# Shaping a nanobody against ribosomal protein L24

A phenylalanine sits in a loop of 50S ribosomal protein L24 from Sulfolobales, offering its ring to a binder. This protein is our target, and the binder is a 124-residue nanobody.

Target sequence: MDKVKVVARLSNDLIKEYNIKRITVRKDDTVRVIRGDNFGFEGKVTQVYHDTGRIAIEGLTRKKSDGTPIYIRVHASKVEITKLNTNDPRRREIINRISSSKKGGSKER

Starting nanobody: QVKLEESGGGSVQTGGSLRLTCAASGRTSSIYAMGWFRQAPGKEREFVSGIFWSKGITGYADSVKGRFTISRDNAKNTVDLQMNSLKPEDTAIYYCAALTKRFKSGRPESWDYWGQGTQVTVSS

That phenylalanine is the target's F39, and the nanobody's F47 and F52 both begin against it. Numbering runs sequentially along each chain, not by an antibody scheme, and CDR1 to CDR3 are the nanobody's variable loops. All structures and binding effects here are computed predictions, not laboratory measurements. Each step alters the baseline, the best design so far.

## 1. F52→Y/I57→V/F103→K

In CDR2, F52 rests against target R32, I34, F39 and G40, while I57 grazes target F39. In CDR3, F103 leans on target E42. The predicted effect of these replacements on binding is strongly positive.

The pose shifts. Y52 keeps the ring's contacts and adds hydrogen bonds to the target backbone at V33 and G40. V57 meets target I34. K103 lies against target G40 and F41, forming backbone-to-backbone hydrogen bonds with G40 and E42.

Elsewhere, binder Y32 gains a hydrogen bond to target E42, binder F47 reaches target G36, and binder K55 forms a salt bridge with target D13. Binder D62 loses both a backbone hydrogen bond and a like-charge encounter with target D37, and binder S105 eases away from target F41.

Tyrosine plausibly suits a patch that mixes nonpolar side chains with available backbone, but no replacement can be credited alone. All three enter the baseline.

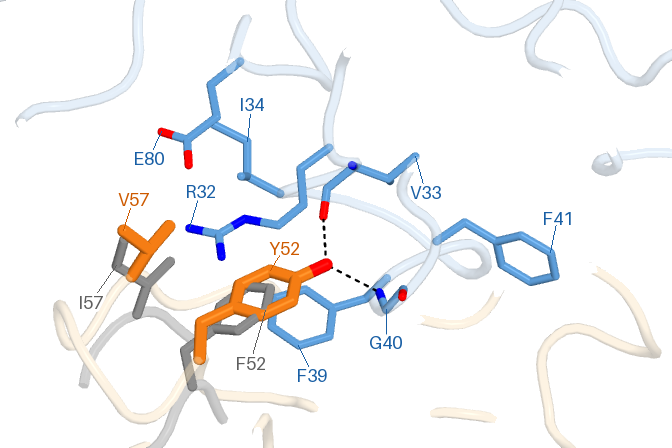
F52→Y/I57→V, with old side chains gray, new ones orange and target residues, including V33, I34, F39 and G40, blue. Each close-up shows one of several predicted models, with close polar atoms joined by dashes; the text goes by what most predictions agree on, which may be fewer bonds.

## 2. Y32→R/Y52→W/T58→R

Y32, in CDR1, hydrogen-bonds to target R32 and E42. Y52 bonds to the target backbone, and T58 brushes target I34 and F39. Consider this trio, which is predicted to worsen binding greatly.

No reliable pose emerges, so any explanation is inference: arginine may repel target R32, and tryptophan lacks tyrosine's hydroxyl. The baseline stands.

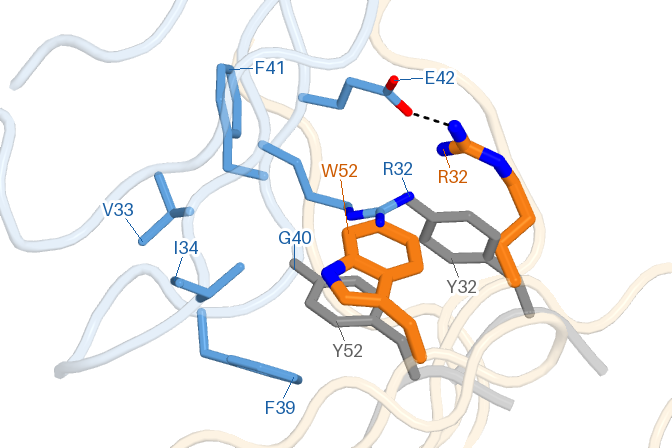
Y52→W/Y32→R beside target R32, F39, G40 and E42.

## 3. Y32→D/A33→W/V57→H

Y32 links target R32 and E42, its neighbor A33 skims target F39, and V57 contacts target I34. Compared with the baseline, this set is predicted to reduce affinity sharply.

The binder's placement becomes uncertain. Aspartate may be too short to replace tyrosine's bonds, while the new rings may crowd the interface. None is kept.

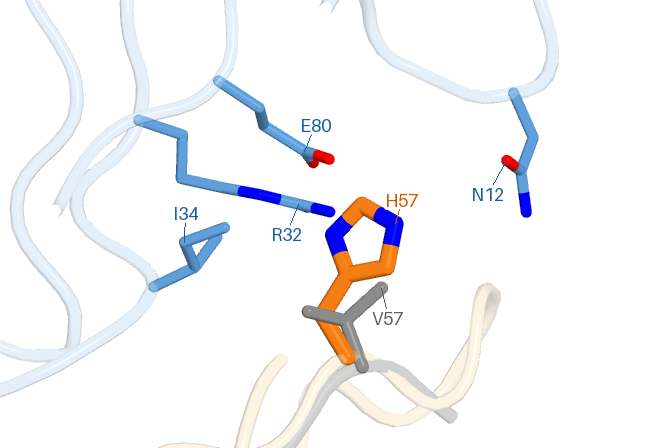
V57→H, overlaid on the baseline pose, near target R32, I34 and E80.

## 4. Y32→K/S54→N/K103→V

Y32 bonds to target R32 and E42, S54 in CDR2 has no steady partner, and K103 pairs with the target backbone. The combined replacement greatly reduces modelled affinity and is discarded.

There is no dependable structure to inspect. Valine retains the backbone groups for pairing, but its branched side chain may fit poorly against target G40 and F41.

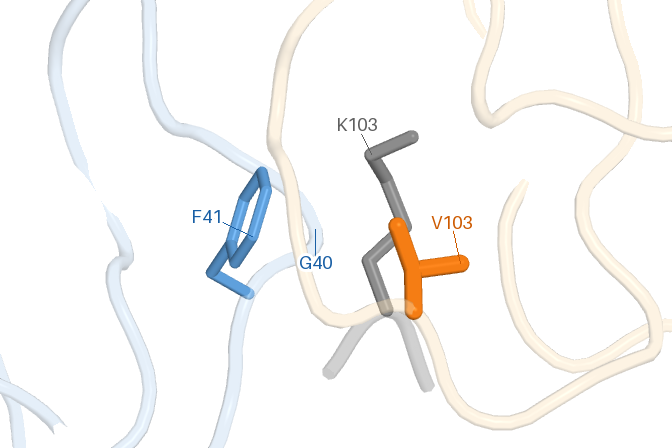
K103→V, overlaid on the baseline pose, beside target G40 and F41.

## 5. G50→K/V57→T/G59→S

These replacements all alter CDR2, where G50 grazes target F39, V57 meets target I34, and G59 skims target I34, R35 and F39. The binder's predicted grip is thereby loosened severely.

No convincing complex results. The glycine positions may lack room for side chains, and threonine brings a hydroxyl to a nonpolar contact. The baseline is unchanged.

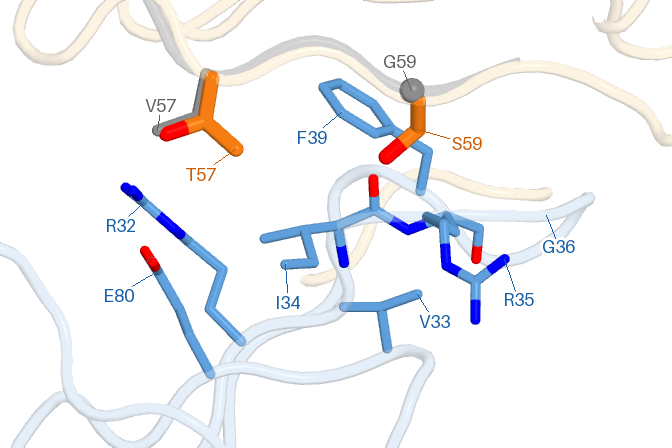
V57→T/G59→S, overlaid on the baseline pose, near target I34, R35 and F39.

## 6. Y32→R/Y52→V

Both tyrosines donate or accept hydrogen bonds: Y32 with target R32 and E42, and Y52 with target V33 and G40. This variant is expected to bind far worse and is dropped.

Its pose is unresolved. Valine offers neither ring nor hydroxyl, though the arginine could also be responsible.

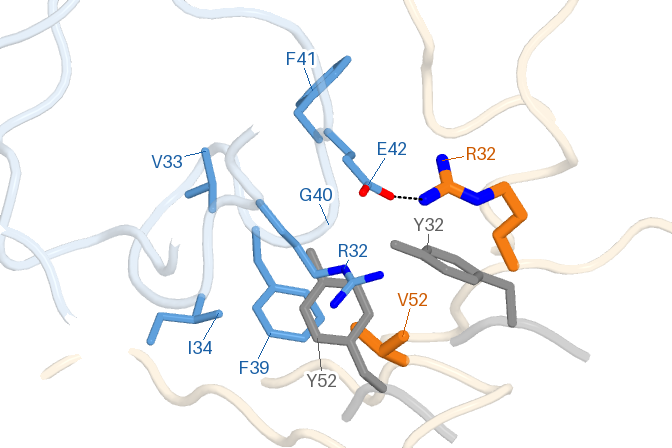
Y52→V/Y32→R with target R32, V33, F39, G40 and E42.

## 7. K55→Y/R102→S

K55, in CDR2, forms a salt bridge with target D13, and R102, in CDR3, lies against target E42. The computed effect of this pair on binding is positive.

Y55 settles against target N12, D13 and K16, hydrogen-bonding to the latter two, while S102 maintains contact with target E42. The ring's broader contact may outweigh the lost salt bridge, and shedding positive charges may suit this basic target. Both replacements join the baseline.

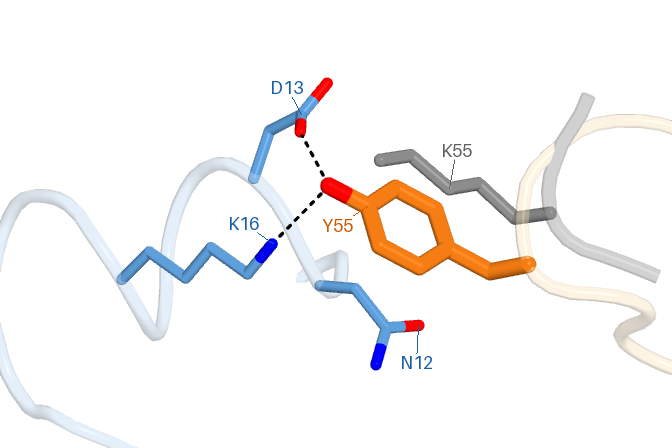
K55→Y beside target N12, D13 and K16.

## 8. S54→H/L99→P/W111→Y

S54 now brushes target R32. In CDR3, L99 rests on target G40 and W111 on target F39. Consider these replacements, which together are predicted to weaken binding drastically.

No trustworthy pose is found. Proline may distort CDR3, and tyrosine may cover target F39 less fully than tryptophan. The baseline stays.

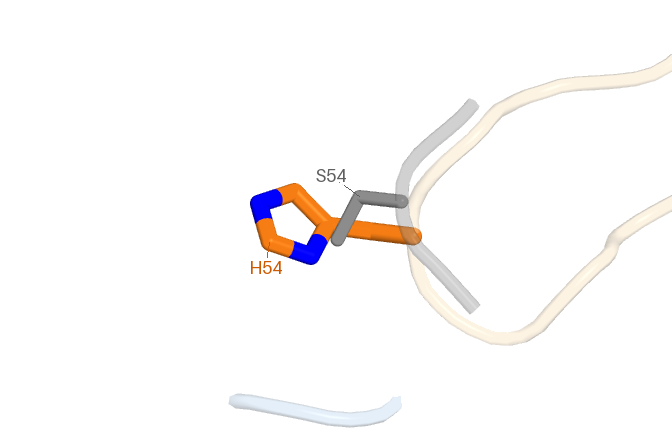
S54→H, overlaid on the baseline pose, with no target residue near enough to draw.

## 9. S54→D/K104→Q/S110→D

S54 lightly touches target R32. In CDR3, K104 grazes target F41 and G59, and S110 has no lasting contact. Compared with the baseline, this set is predicted to enhance affinity.

D54 forms a salt bridge with target R32, which loses its hydrogen bond to binder Y32. Q104 only skims target F41, D110 has no steady partner, and binder P108 gains contact with target D37. The salt bridge and a more negative binder are plausible contributors, though neither is isolated. All three replacements carry forward.

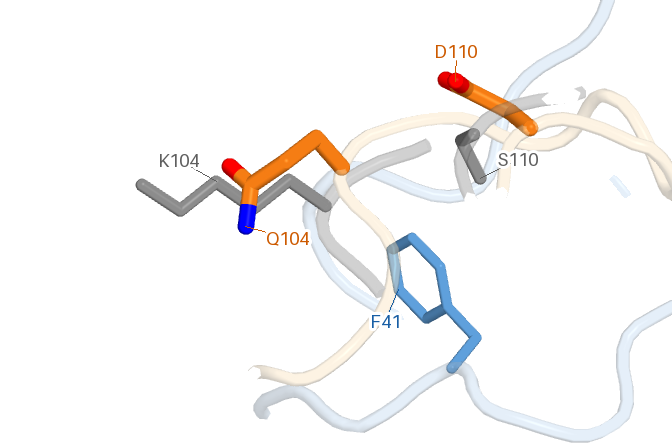
K104→Q/S110→D, shown with target F41.

## 10. Y32→H/Y52→T

Y32 retains its bond to target E42, and Y52 spans target R32, I34, F39 and G40. The double replacement steeply reduces predicted affinity and is set aside.

Its contacts cannot be assigned reliably. Threonine has a hydroxyl, but probably cannot reach as far as tyrosine's does.

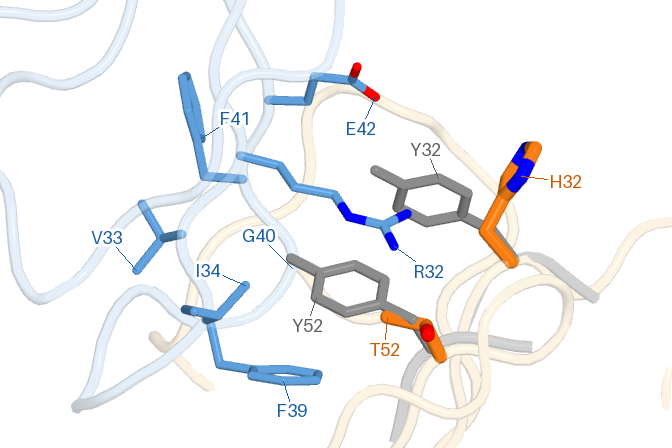
Y52→T/Y32→H, overlaid on the baseline pose, near target R32, F39, G40 and E42.

## 11. Y52→A/V57→L/G106→S

The binder is altered at Y52 and V57, which share target I34, and at G106 in CDR3, which skims target N38, L60, T61 and I72. Its modelled grip is thereby greatly loosened.

No clear pose remains. Alanine probably leaves a gap where the ring sat, while the other replacements may add unwelcome bulk. The baseline holds.

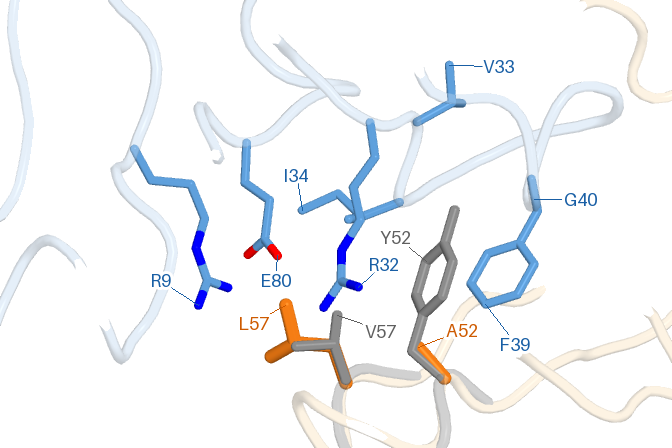
Y52→A/V57→L, overlaid on the baseline pose, near target R32, I34 and F39.

## 12. G50→L/S102→T/G106→A

G50 just reaches target F39, S102 contacts target E42, and G106 lies near target N38 and L60. This variant is expected to bind much worse and is not retained.

Its placement is doubtful, but every replacement enlarges a residue, suggesting crowding or backbone strain.

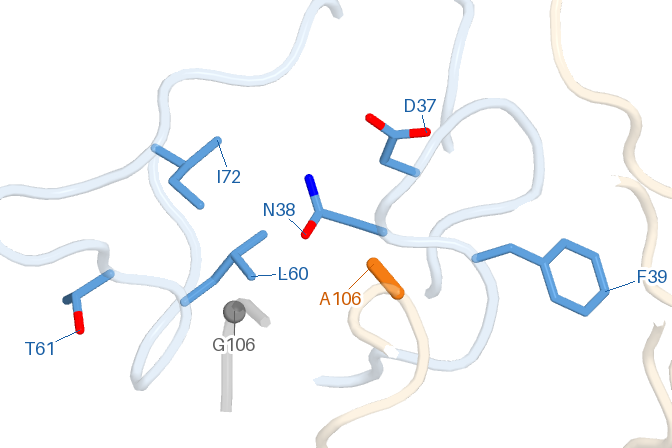
G106→A, overlaid on the baseline pose, near target N38, L60, T61 and I72.

## 13. G50→A/P108→T

G50 grazes target F39, and P108, in CDR3, sits against target D37. The predicted effect of this pair on binding is strongly negative.

No firm pose emerges. Even a methyl group may be too much at position 50, or CDR3 may need proline's rigidity. Neither replacement is kept.

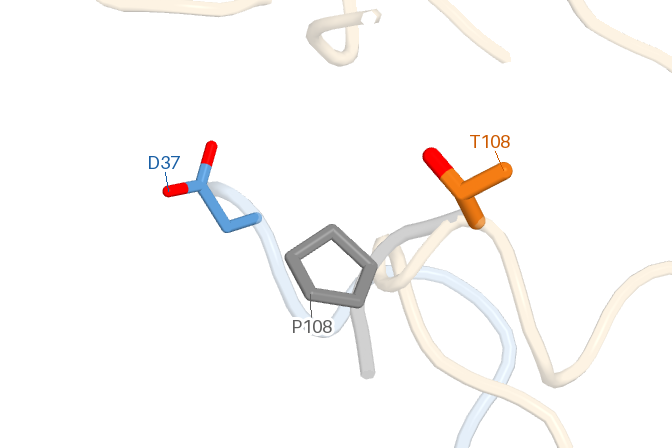
P108→T, overlaid on the baseline pose, beside target D37.

## 14. Y52→R/Y55→R/K103→V

Y52 covers the patch around target F39. In the current baseline, Y55 rests on target N12 alone, and K103 keeps its backbone bond to target G40. Consider this combination, which is computed to worsen binding severely.

The geometry is uncertain, but the arginines replace aromatic rings with positive charge facing a basic protein. The baseline remains.

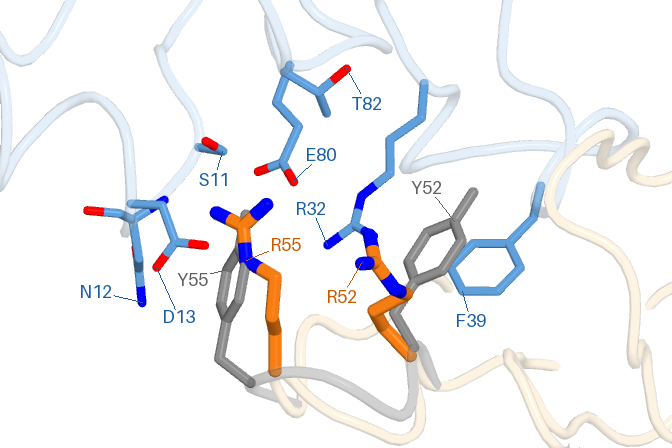
Y52→R/Y55→R, overlaid on the baseline pose, near target N12, D13, R32 and F39.

## 15. Y32→F/D54→S/S105→E

Y32 bonds to target E42, D54 pairs with target R32, and S105 in CDR3 brushes target F41. Compared with the baseline, these replacements are predicted to reduce affinity greatly, and they are dropped.

No secure pose is available. Losing both the tyrosine hydroxyl and the salt bridge is a likely cost, though glutamate may contribute.

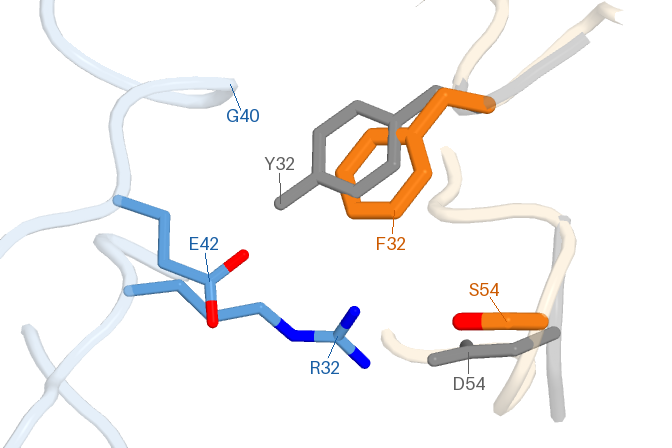
Y32→F/D54→S, overlaid on the baseline pose, near target R32, G40 and E42.

## 16. Y52→T/K103→Q

Y52 and K103 both hydrogen-bond to the backbone of target G40. The paired replacement sharply reduces computed affinity, leaving the baseline in place.

The pose is again indeterminate. Every variant replacing Y52 fares badly, which suggests that it matters, although it never changes alone.

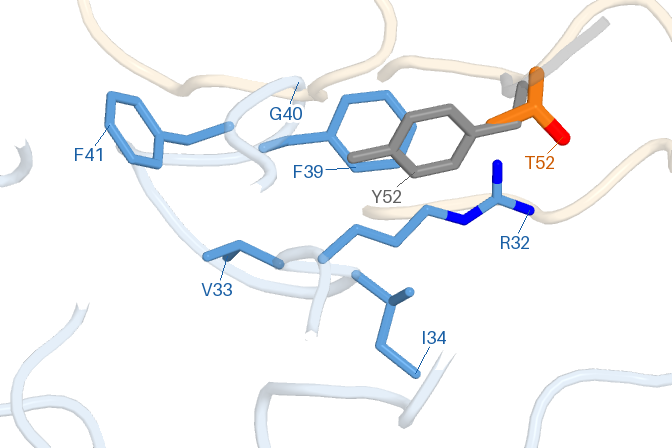
Y52→T, overlaid on the baseline pose, near target V33, I34, F39 and G40.

## What this target wants

The best design combines steps 1, 7 and 9, and is predicted to bind far better than the start, with a confidently modelled interface.

Final nanobody: QVKLEESGGGSVQTGGSLRLTCAASGRTSSIYAMGWFRQAPGKEREFVSGIYWDYGVTGYADSVKGRFTISRDNAKNTVDLQMNSLKPEDTAIYYCAALTKSKQSGRPEDWDYWGQGTQVTVSS

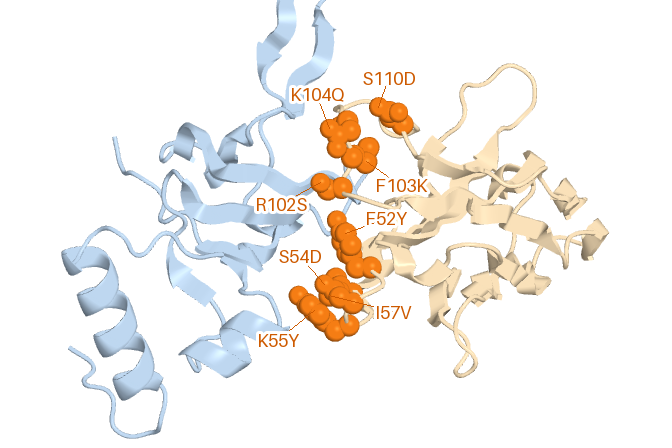
The final complex, with the target pale blue, the binder pale orange and side chains that differ from the start as orange spheres.

The predictions favor aromatic and nonpolar cover for target I34, F39 and G40, supplied by binder F47, Y52, V57, L99 and W111. They also favor hydrogen bonds to the target backbone, from tyrosine at binder position 52 and the main chain of K103. Around this core, the preferred binder places Y32 at target E42, acidic D54 at target R32, aromatic Y55 at target N12 and P108 at target D37.

They disfavor combinations that replace binder Y32 or Y52, enlarge binder G50 or G106, or add positive charge near target R32. Because the replacements always come in groups, each single-position preference remains an inference.